# Editing an antibody Fv against a Streptomyces TetR family protein

The target is a TetR family transcriptional regulator C-terminal domain-containing protein from Streptomyces.

Target sequence: MAALHTTLTAENLQPGSVLHTWFRDRGRALRTHLSDLFTRAVADGSVRPGLDPVVLAAETAAFLEGAHLLWLLDPEQVDLVGIHRSYFEGLAARLRP

Starting heavy and light chains, each numbered sequentially: VH: EVQLQESGPSLVKPSQTLSLTCSVTGDSAYSYAASWIRKFPGNKLEYMGYINKDGNTYYHPSLKSRISITRDTSKNQHYLQLSSVTTEDTATYYCANLTLYYWGEGTLVTVSA VL: DIVLTQSPATLSVTPGDSVSLSCRASQSIDRLLHWYQQKSHESPRLLIKYATRSASGIPSRFSGSGSGTDFTLSINSVETEDFGMYFCQQSYDYPYTFGGGTKLEIK

Predicted structure:
Amino acid sequence: MAALHTTLTAENLQPGSVLHTWFRDRGRALRTHLSDLFTRAVADGSVRPGLDPVVLAAETAAFLEGAHLLWLLDPEQVDLVGIHRSYFEGLAARLRP
Amino acid sequence: EVQLQESGPSLVKPSQTLSLTCSVTGDSAYSYAASWIRKFPGNKLEYMGYINKDGNTYYHPSLKSRISITRDTSKNQHYLQLSSVTTEDTATYYCANLTLYYWGEGTLVTVSA
Amino acid sequence: DIVLTQSPATLSVTPGDSVSLSCRASQSIDRLLHWYQQKSHESPRLLIKYATRSASGIPSRFSGSGSGTDFTLSINSVETEDFGMYFCQQSYDYPYTFGGGTKLEIK
């Protein structure tokens, strides 16, 4: 499932391709969801306010996609759990009020 | 939809403590955290500080010795206290949410002998 | 503190004119700059967040641009309801600071 999703995404990067709109809209949905989570956390003071939720959402989505791609290509050498831990621990430190 | 409303005395004497209340209605998510801002005569805005969801506070360094921001979440209220006021503290005082997207109507406080 | 310098202090225009308001920061603040309108006897109203993003319900004639230290609020075809004060505010670091404002008034 994950390998198929990644392959189809890569095949549909051009705007005229058969599934381009579908993958674009799914990516937008993920980034919107993440942006909403960060926006609510800023609004209630759980994270520091000197940050842009839309940018953080894009960065997080890019990390998740890239980490997944690397793991699909090399599951024996890529420590998926370890790089997720490292990334999100760093993010938590950056967001601390 | 959220509404914020400031209340308190409009006249305070020098050396007294200015005490204001911010009442939050409509969306209780905004009752846990608030900012206070004031606007001086001449249209200068100054961010005074906040209290966040966890109850932690930040105060502007120039006010830190005189300011206290507190809350009572059971009443959906936030409180500003500014001690040892002078005529230079005369301003319109606003409460707002932490991002400053939603502001109260403001209340003018005059410090005068 | 991060100083925001707005210019000009006053803009006198006729409805239908297009105008630009400037805000300059004393250091880079990325795009963490927000624009507010304040009419007489009202509280500030958020117009633009993060330098370029319109707040909910804001007319499309308002737009923002810039990053780093130089920021612009543009009003295309000023309407009579647009007259009032305009402030920029940075959220890059505490304390948040505001510009001194630009008064938009009828010529």

All structures and binding outcomes here are predictions, with no measured affinities behind them.

## Round 1: heavy Lys53 to Asn; light Tyr50 to Asn, Arg53 to Ile, Tyr96 to Phe

In terms of predicted binding, these edits are a large step backward from the parent, the best design so far. In the parent, heavy Lys53 and light Arg53 form salt bridges with target Asp44 and Asp52, respectively. Light Tyr50 packs against target Asp52 and Pro53, and light Tyr96 against Pro49. The variant cannot be placed reliably, plausibly because it gives up both positive charges and an aromatic ring.

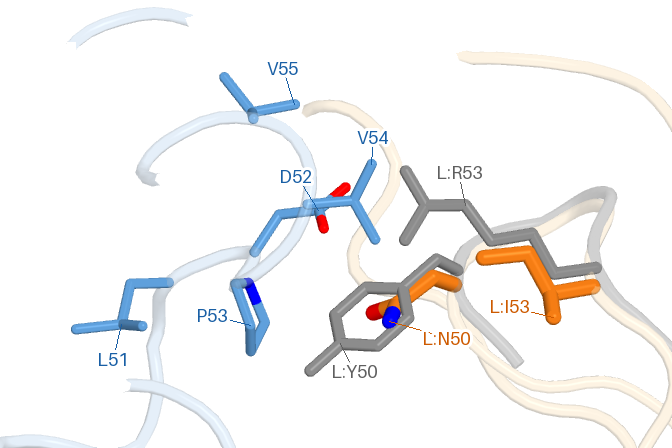
Light Tyr50 to Asn and Arg53 to Ile, overlaid on the parent's pose near target Leu51 to Val55, with old side chains gray, new ones orange and target residues blue. The close-ups each come from a single predicted structure, whose polar contacts are dashed; the text counts only contacts that most of the models share.

## Round 2: heavy Asn52 to Gly, Leu98 to Glu; light Tyr96 to Arg

For modelled binding, this combination is very harmful, leaving no trustworthy pose. Glycine lacks the amide with which heavy Asn52 hydrogen-bonds to the backbone of target Gly45. Heavy Glu98 may bring like charge near target Asp44, and light Arg96 puts a charge where a ring meets target Pro49.

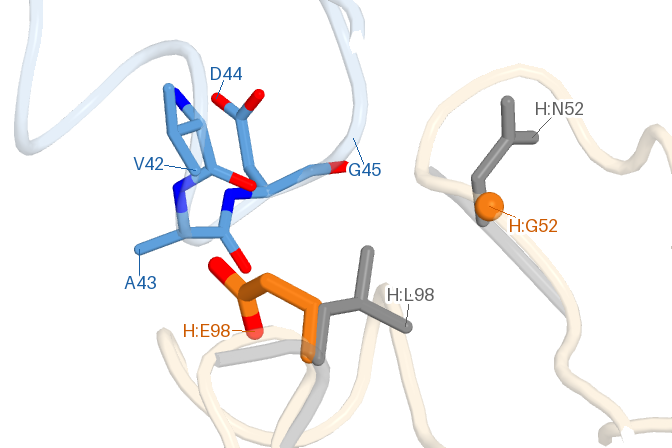
Heavy Leu98 to Glu and Asn52 to Gly, overlaid on the parent's pose beside target Val42 to Gly45.

## Round 3: heavy Leu98 to Ser; light Arg53 to Lys, Asp93 to Pro, Tyr94 to Ser

In this variant, the binder's predicted hold is much weaker, and its position is uncertain. Heavy Leu98 and light Asp93 only graze the target in the parent, and light Lys53 preserves the charge. Likelier causes are losing the light Tyr94 ring from target Pro49, or proline reshaping CDR-L3.

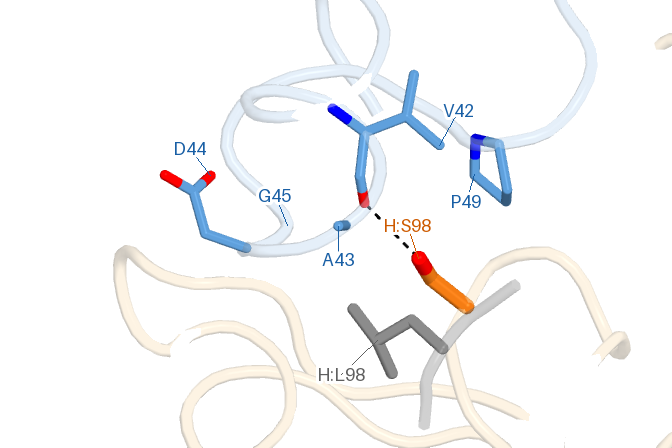
Heavy Leu98 to Ser, with target Val42 to Gly45 and Pro49.

## Round 4: heavy Tyr32 to Trp, Ala33 to Gly; light Ser91 to Gly, Tyr96 to Phe

In terms of computed binding, this set improves on the parent and replaces it. In CDR-H1, heavy Trp32 packs against target Asp44, where tyrosine makes no stable contact, while Gly33 gives up a faint touch. Light Gly91 stays peripheral, and light Phe96 still covers target Pro49, so that contact needs no hydroxyl.

Heavy Tyr30 and Leu98 gain packing on target Ala43 and Asp44, while heavy Asn52 and light Leu32 lose some. The larger tryptophan ring may help, but no edit is isolated.

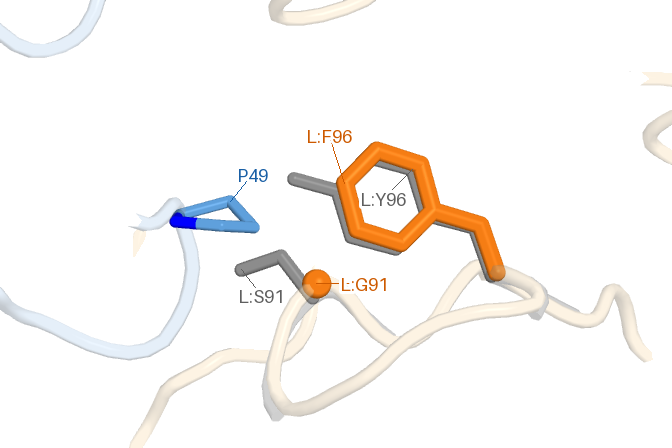
Light Ser91 to Gly and Tyr96 to Phe, with target Pro49.

## Round 5: heavy Trp32 to Leu; light Tyr50 to Arg, Tyr94 to Phe

For predicted binding, these edits are severely harmful, and no dependable pose emerges. They remove the heavy Trp32 ring from target Asp44 and the light Tyr50 ring from target Asp52 and Pro53, while light 94 loses only a hydroxyl. Arginine could in principle pair with Asp52, but flat packing surfaces may matter more.

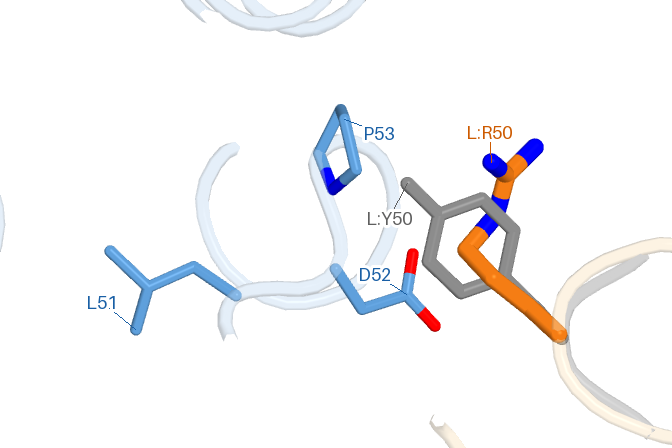
Light Tyr50 to Arg, overlaid on the parent's pose near target Leu51, Asp52 and Pro53.

## Round 6: heavy Ala29 to Val; light Leu32 to Ile

With this pair, the modelled hold is stronger, and the variant becomes the parent. Heavy Val29 packs on helical target residues Arg40 and Ala43, which alanine only brushes. In CDR-L1, light Ile32 extends leucine's contact with target Gly50 to Leu51 and Asp52. The added nonpolar contact seems to outweigh a lost backbone hydrogen bond between heavy Lys53 and target Asp44.

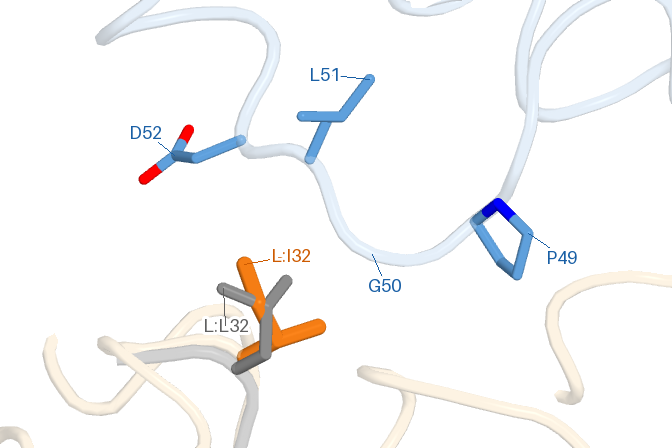
Light Leu32 to Ile, with target Pro49 to Asp52.

## Round 7: heavy Trp32 to His; light Ile32 to Gln

In terms of predicted binding, this pair is a step backward. Heavy His32 packs on target Asp44, which tryptophan only skims in this parent. Light Gln32, however, keeps only target Gly50, suggesting that a flexible polar side chain fits that loop less well than isoleucine.

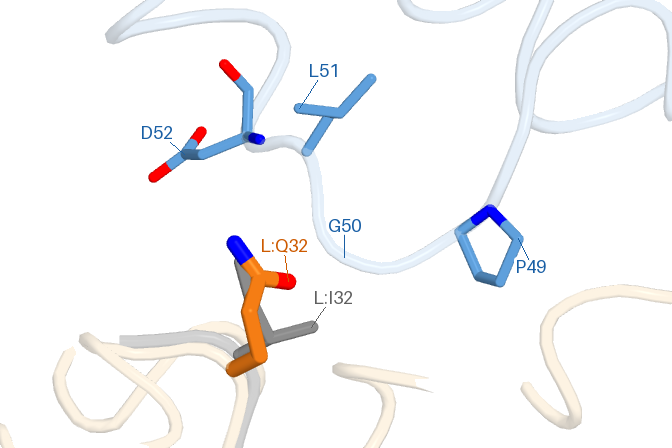
Light Ile32 to Gln, with target Pro49 to Asp52.

## Round 8: heavy Ser31 to Arg; light Tyr92 to Glu

For computed binding, these edits are inconsequential. Neither residue at heavy 31 engages the target. In CDR-L3, light Glu92 trades a glancing contact with target Pro49 and Gly50 for a salt bridge to Arg48, and heavy Lys53 and light Tyr50 gain polar bonds. The contacts do not explain why no benefit follows.

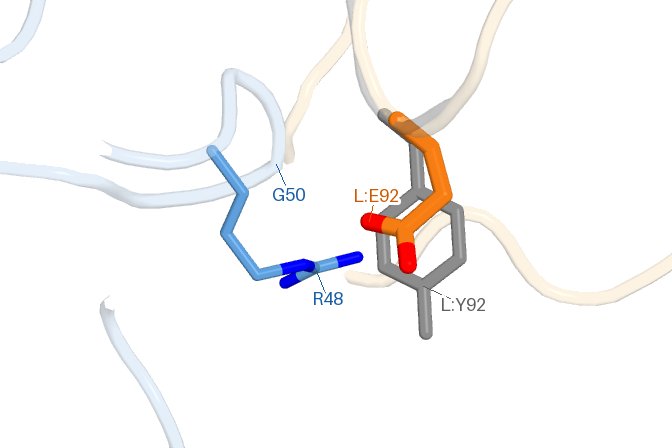
Light Tyr92 to Glu, with target Arg48 and Gly50.

## Round 9: heavy Tyr30 to Ser, Ser31 to Arg; light Tyr92 to Glu

Here the predicted hold is essentially unchanged. Light Glu92 again pairs with target Arg48, and heavy Arg31 grazes target Asp44. Heavy Ser30 loses tyrosine's packing on target Ala43, but heavy Trp32 picks it up. Since this edit alone separates the variant from round 8, Tyr30 appears dispensable.

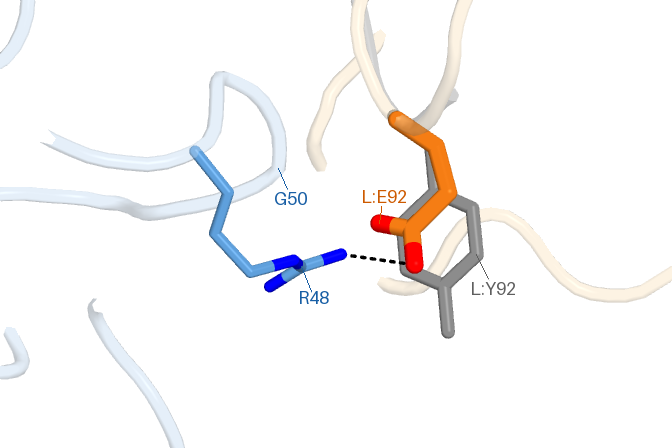
Light Tyr92 to Glu, beside target Arg48 and Gly50.

## Round 10: light Ser54 to Arg, Tyr92 to Glu

In terms of modelled binding, this pair is neither a gain nor a loss. Light 54, in CDR-L2, has no lasting target contact before or after. Light Glu92 now merely brushes target Arg48, so that salt bridge looks unreliable.

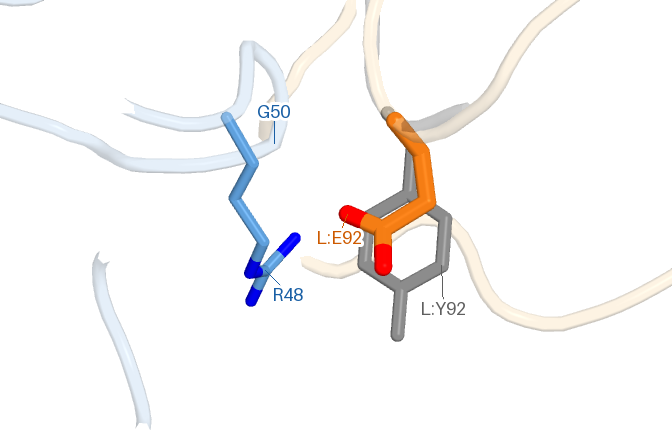
Light Tyr92 to Glu, shown with target Arg48 and Gly50.

## Round 11: light Tyr92 to Glu, Asp93 to Glu

For predicted binding, these edits make little difference. Light Glu92 stays at the fringe of target Arg48 to Gly50, and lengthening the acid at light 93 finds no partner. As in the preceding three rounds, light Tyr50 gains a hydrogen bond to the target Leu51 backbone without evident benefit.

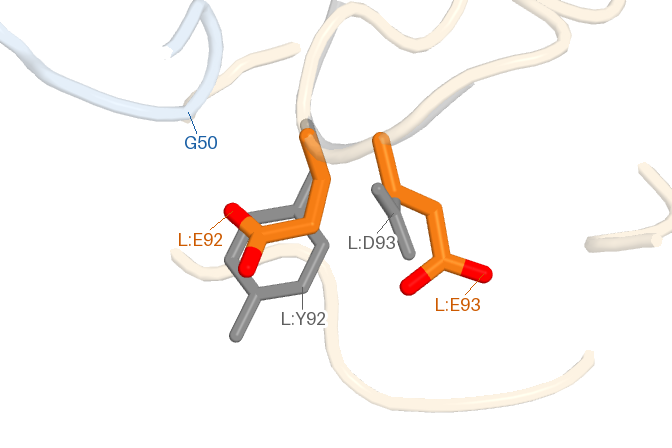
Light Tyr92 to Glu and Asp93 to Glu, with target Gly50.

## Round 12: heavy Tyr30 to Ser, Ala34 to Trp; light Tyr92 to Glu

In this variant, the computed hold is stronger, and all three edits are carried forward. Heavy Ser30 releases target Ala43, and heavy Val29 leaves Arg40, but heavy Trp32 now packs on both. Backbone-to-backbone hydrogen bonds join heavy Gly33 to target Ala43 and light Glu92 to target Gly50.

Heavy Trp34, like the alanine it replaces, makes no steady target contact. It may act indirectly by repositioning CDR-H1, though round 9, the closest comparison, also differs at heavy 31.

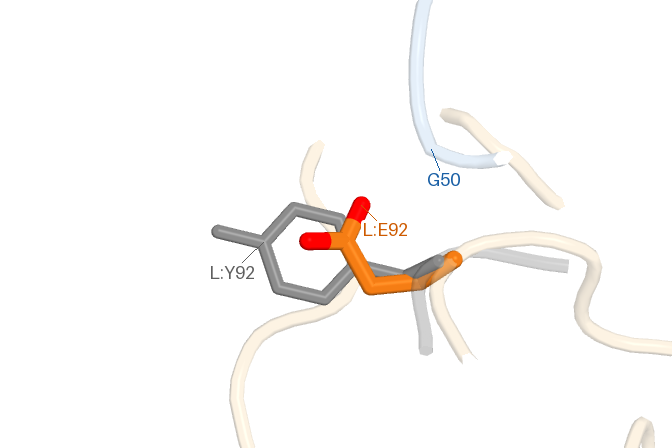
Light Tyr92 to Glu, with target Gly50.

## Round 13: heavy Asn52 to Phe; light Phe96 to Ile

In terms of predicted binding, this pair falls behind the parent. In CDR-H2, heavy Phe52 packs on target Gly45 as asparagine does, but light Ile96 loses target Pro49. Aromatic rings stack well against proline, so nonpolar character alone may not suffice at light 96.

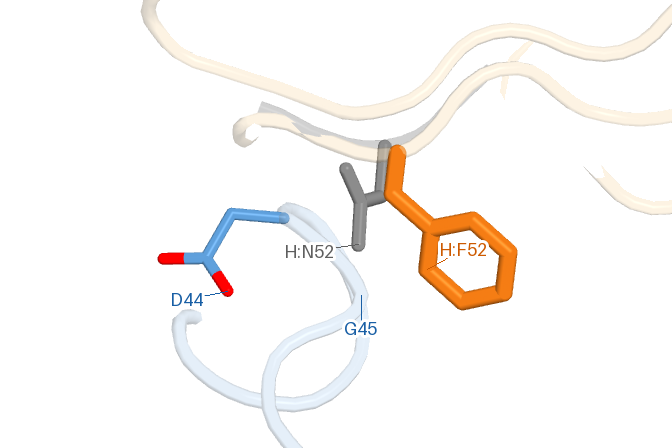
Heavy Asn52 to Phe, with target Asp44 and Gly45.

## Round 14: heavy Gly33 to Asp, Leu100 to Ile; light Ile32 to Val, Gly91 to Ala

For modelled binding, this set is very harmful. Heavy Asp33 keeps its backbone bond to target Ala43 but presses an acid against target Asp44, and the heavy Lys53 salt bridge disappears. Heavy Ile100 loosens CDR-H3 packing on Ala43, and the shorter light Val32 loses target Leu51 and Asp52. Charge repulsion and lost packing probably outweigh a new backbone bond from light Ala91 to target Gly50.

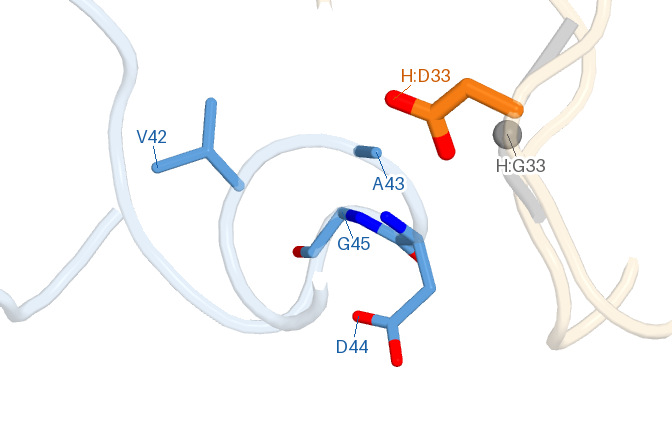
Heavy Gly33 to Asp, with target Val42 to Gly45.

## Round 15: heavy Trp32 to Asp; light Ile32 to Leu

With these edits, the predicted hold is weaker. Heavy Asp32 only skims target Ala43 and Asp44, where tryptophan covers both and Arg40. Heavy Asn97, Thr99 and Leu100 also lose their grip on Ala43, although Leu98 gains contact, and light Leu32 loses target Asp52. A small acid seems a poor substitute for a broad ring on this helix.

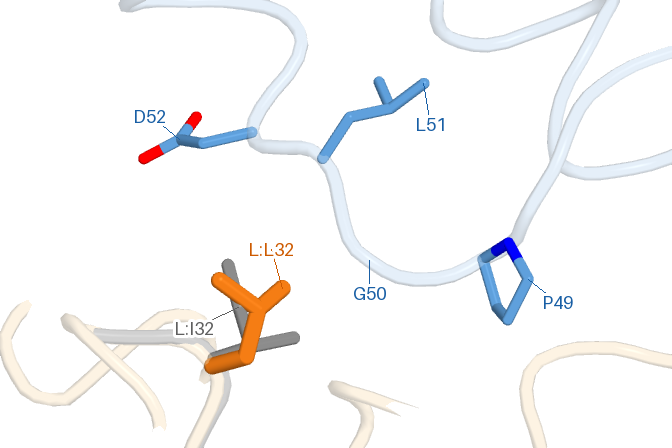
Light Ile32 to Leu, with target Pro49 to Asp52.

## Round 16: heavy Gly33 to Val, Thr99 to Glu; light Tyr50 to Ala, Phe96 to Leu

In terms of computed binding, this set is a large step backward. Light Ala50 gives up packing on target Asp52 and Pro53, and light Leu96 loses Pro49. Heavy Glu99 retains threonine's contacts with target Val42 and Ala43. Heavy Val33 adds packing on Ala43 and Asp44, but may crowd the site, since heavy Asn52 and Lys53 each lose a contact. The two missing rings are also plausible causes.

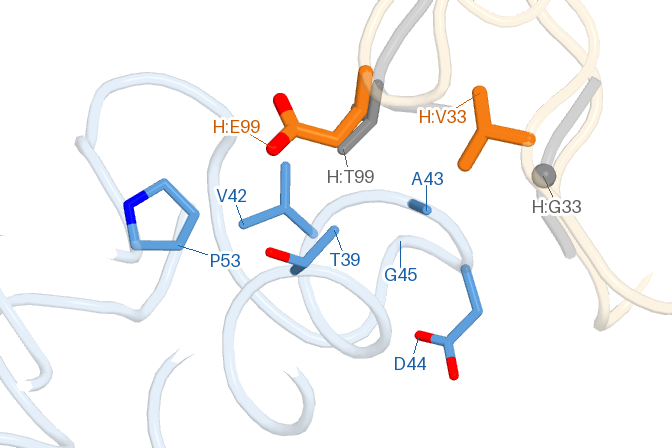
Heavy Thr99 to Glu and Gly33 to Val, with target Thr39, Val42 to Gly45 and Pro53.

## The best design and what the target favors

The round 12 variant is best overall, predicted to bind far better than the start, with a moderately confident interface. It carries new heavy Val29, Ser30, Trp32, Gly33 and Trp34, and light Ile32, Gly91, Glu92 and Phe96.

Final sequence: VH: EVQLQESGPSLVKPSQTLSLTCSVTGDSVSSWGWSWIRKFPGNKLEYMGYINKDGNTYYHPSLKSRISITRDTSKNQHYLQLSSVTTEDTATYYCANLTLYYWGEGTLVTVSA VL: DIVLTQSPATLSVTPGDSVSLSCRASQSIDRILHWYQQKSHESPRLLIKYATRSASGIPSRFSGSGSGTDFTLSINSVETEDFGMYFCQQGEDYPFTFGGGTKLEIK

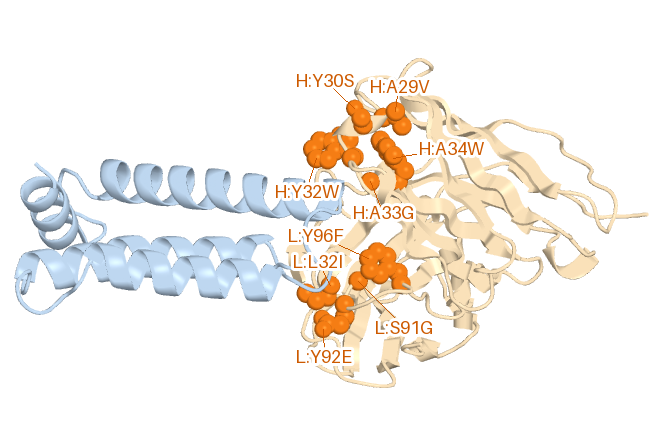
The final complex, with the target pale blue, the binder pale orange and side chains that differ from the start as orange spheres.

Because every round combines edits, preferences at single positions are inferences. At the target's helix end, Arg40 to Gly45, the predictions favor a broad ring at heavy 32, glycine at heavy 33 and a bulky tryptophan at heavy 34. Heavy Thr99 and Leu100 supply packing, heavy Asn97 and Tyr50 hydrogen-bond to the target backbone, and heavy Lys53 pairs with target Asp44.

Along target Pro49 to Val54, they favor aromatic rings at light 50, 94 and 96, isoleucine at light 32, and light Arg53 opposite target Asp52. They disfavor stripping those rings or salt bridges, crowding heavy 33, and placing acids beside target Asp44. Extra charges at the rim bring no predicted gain by themselves.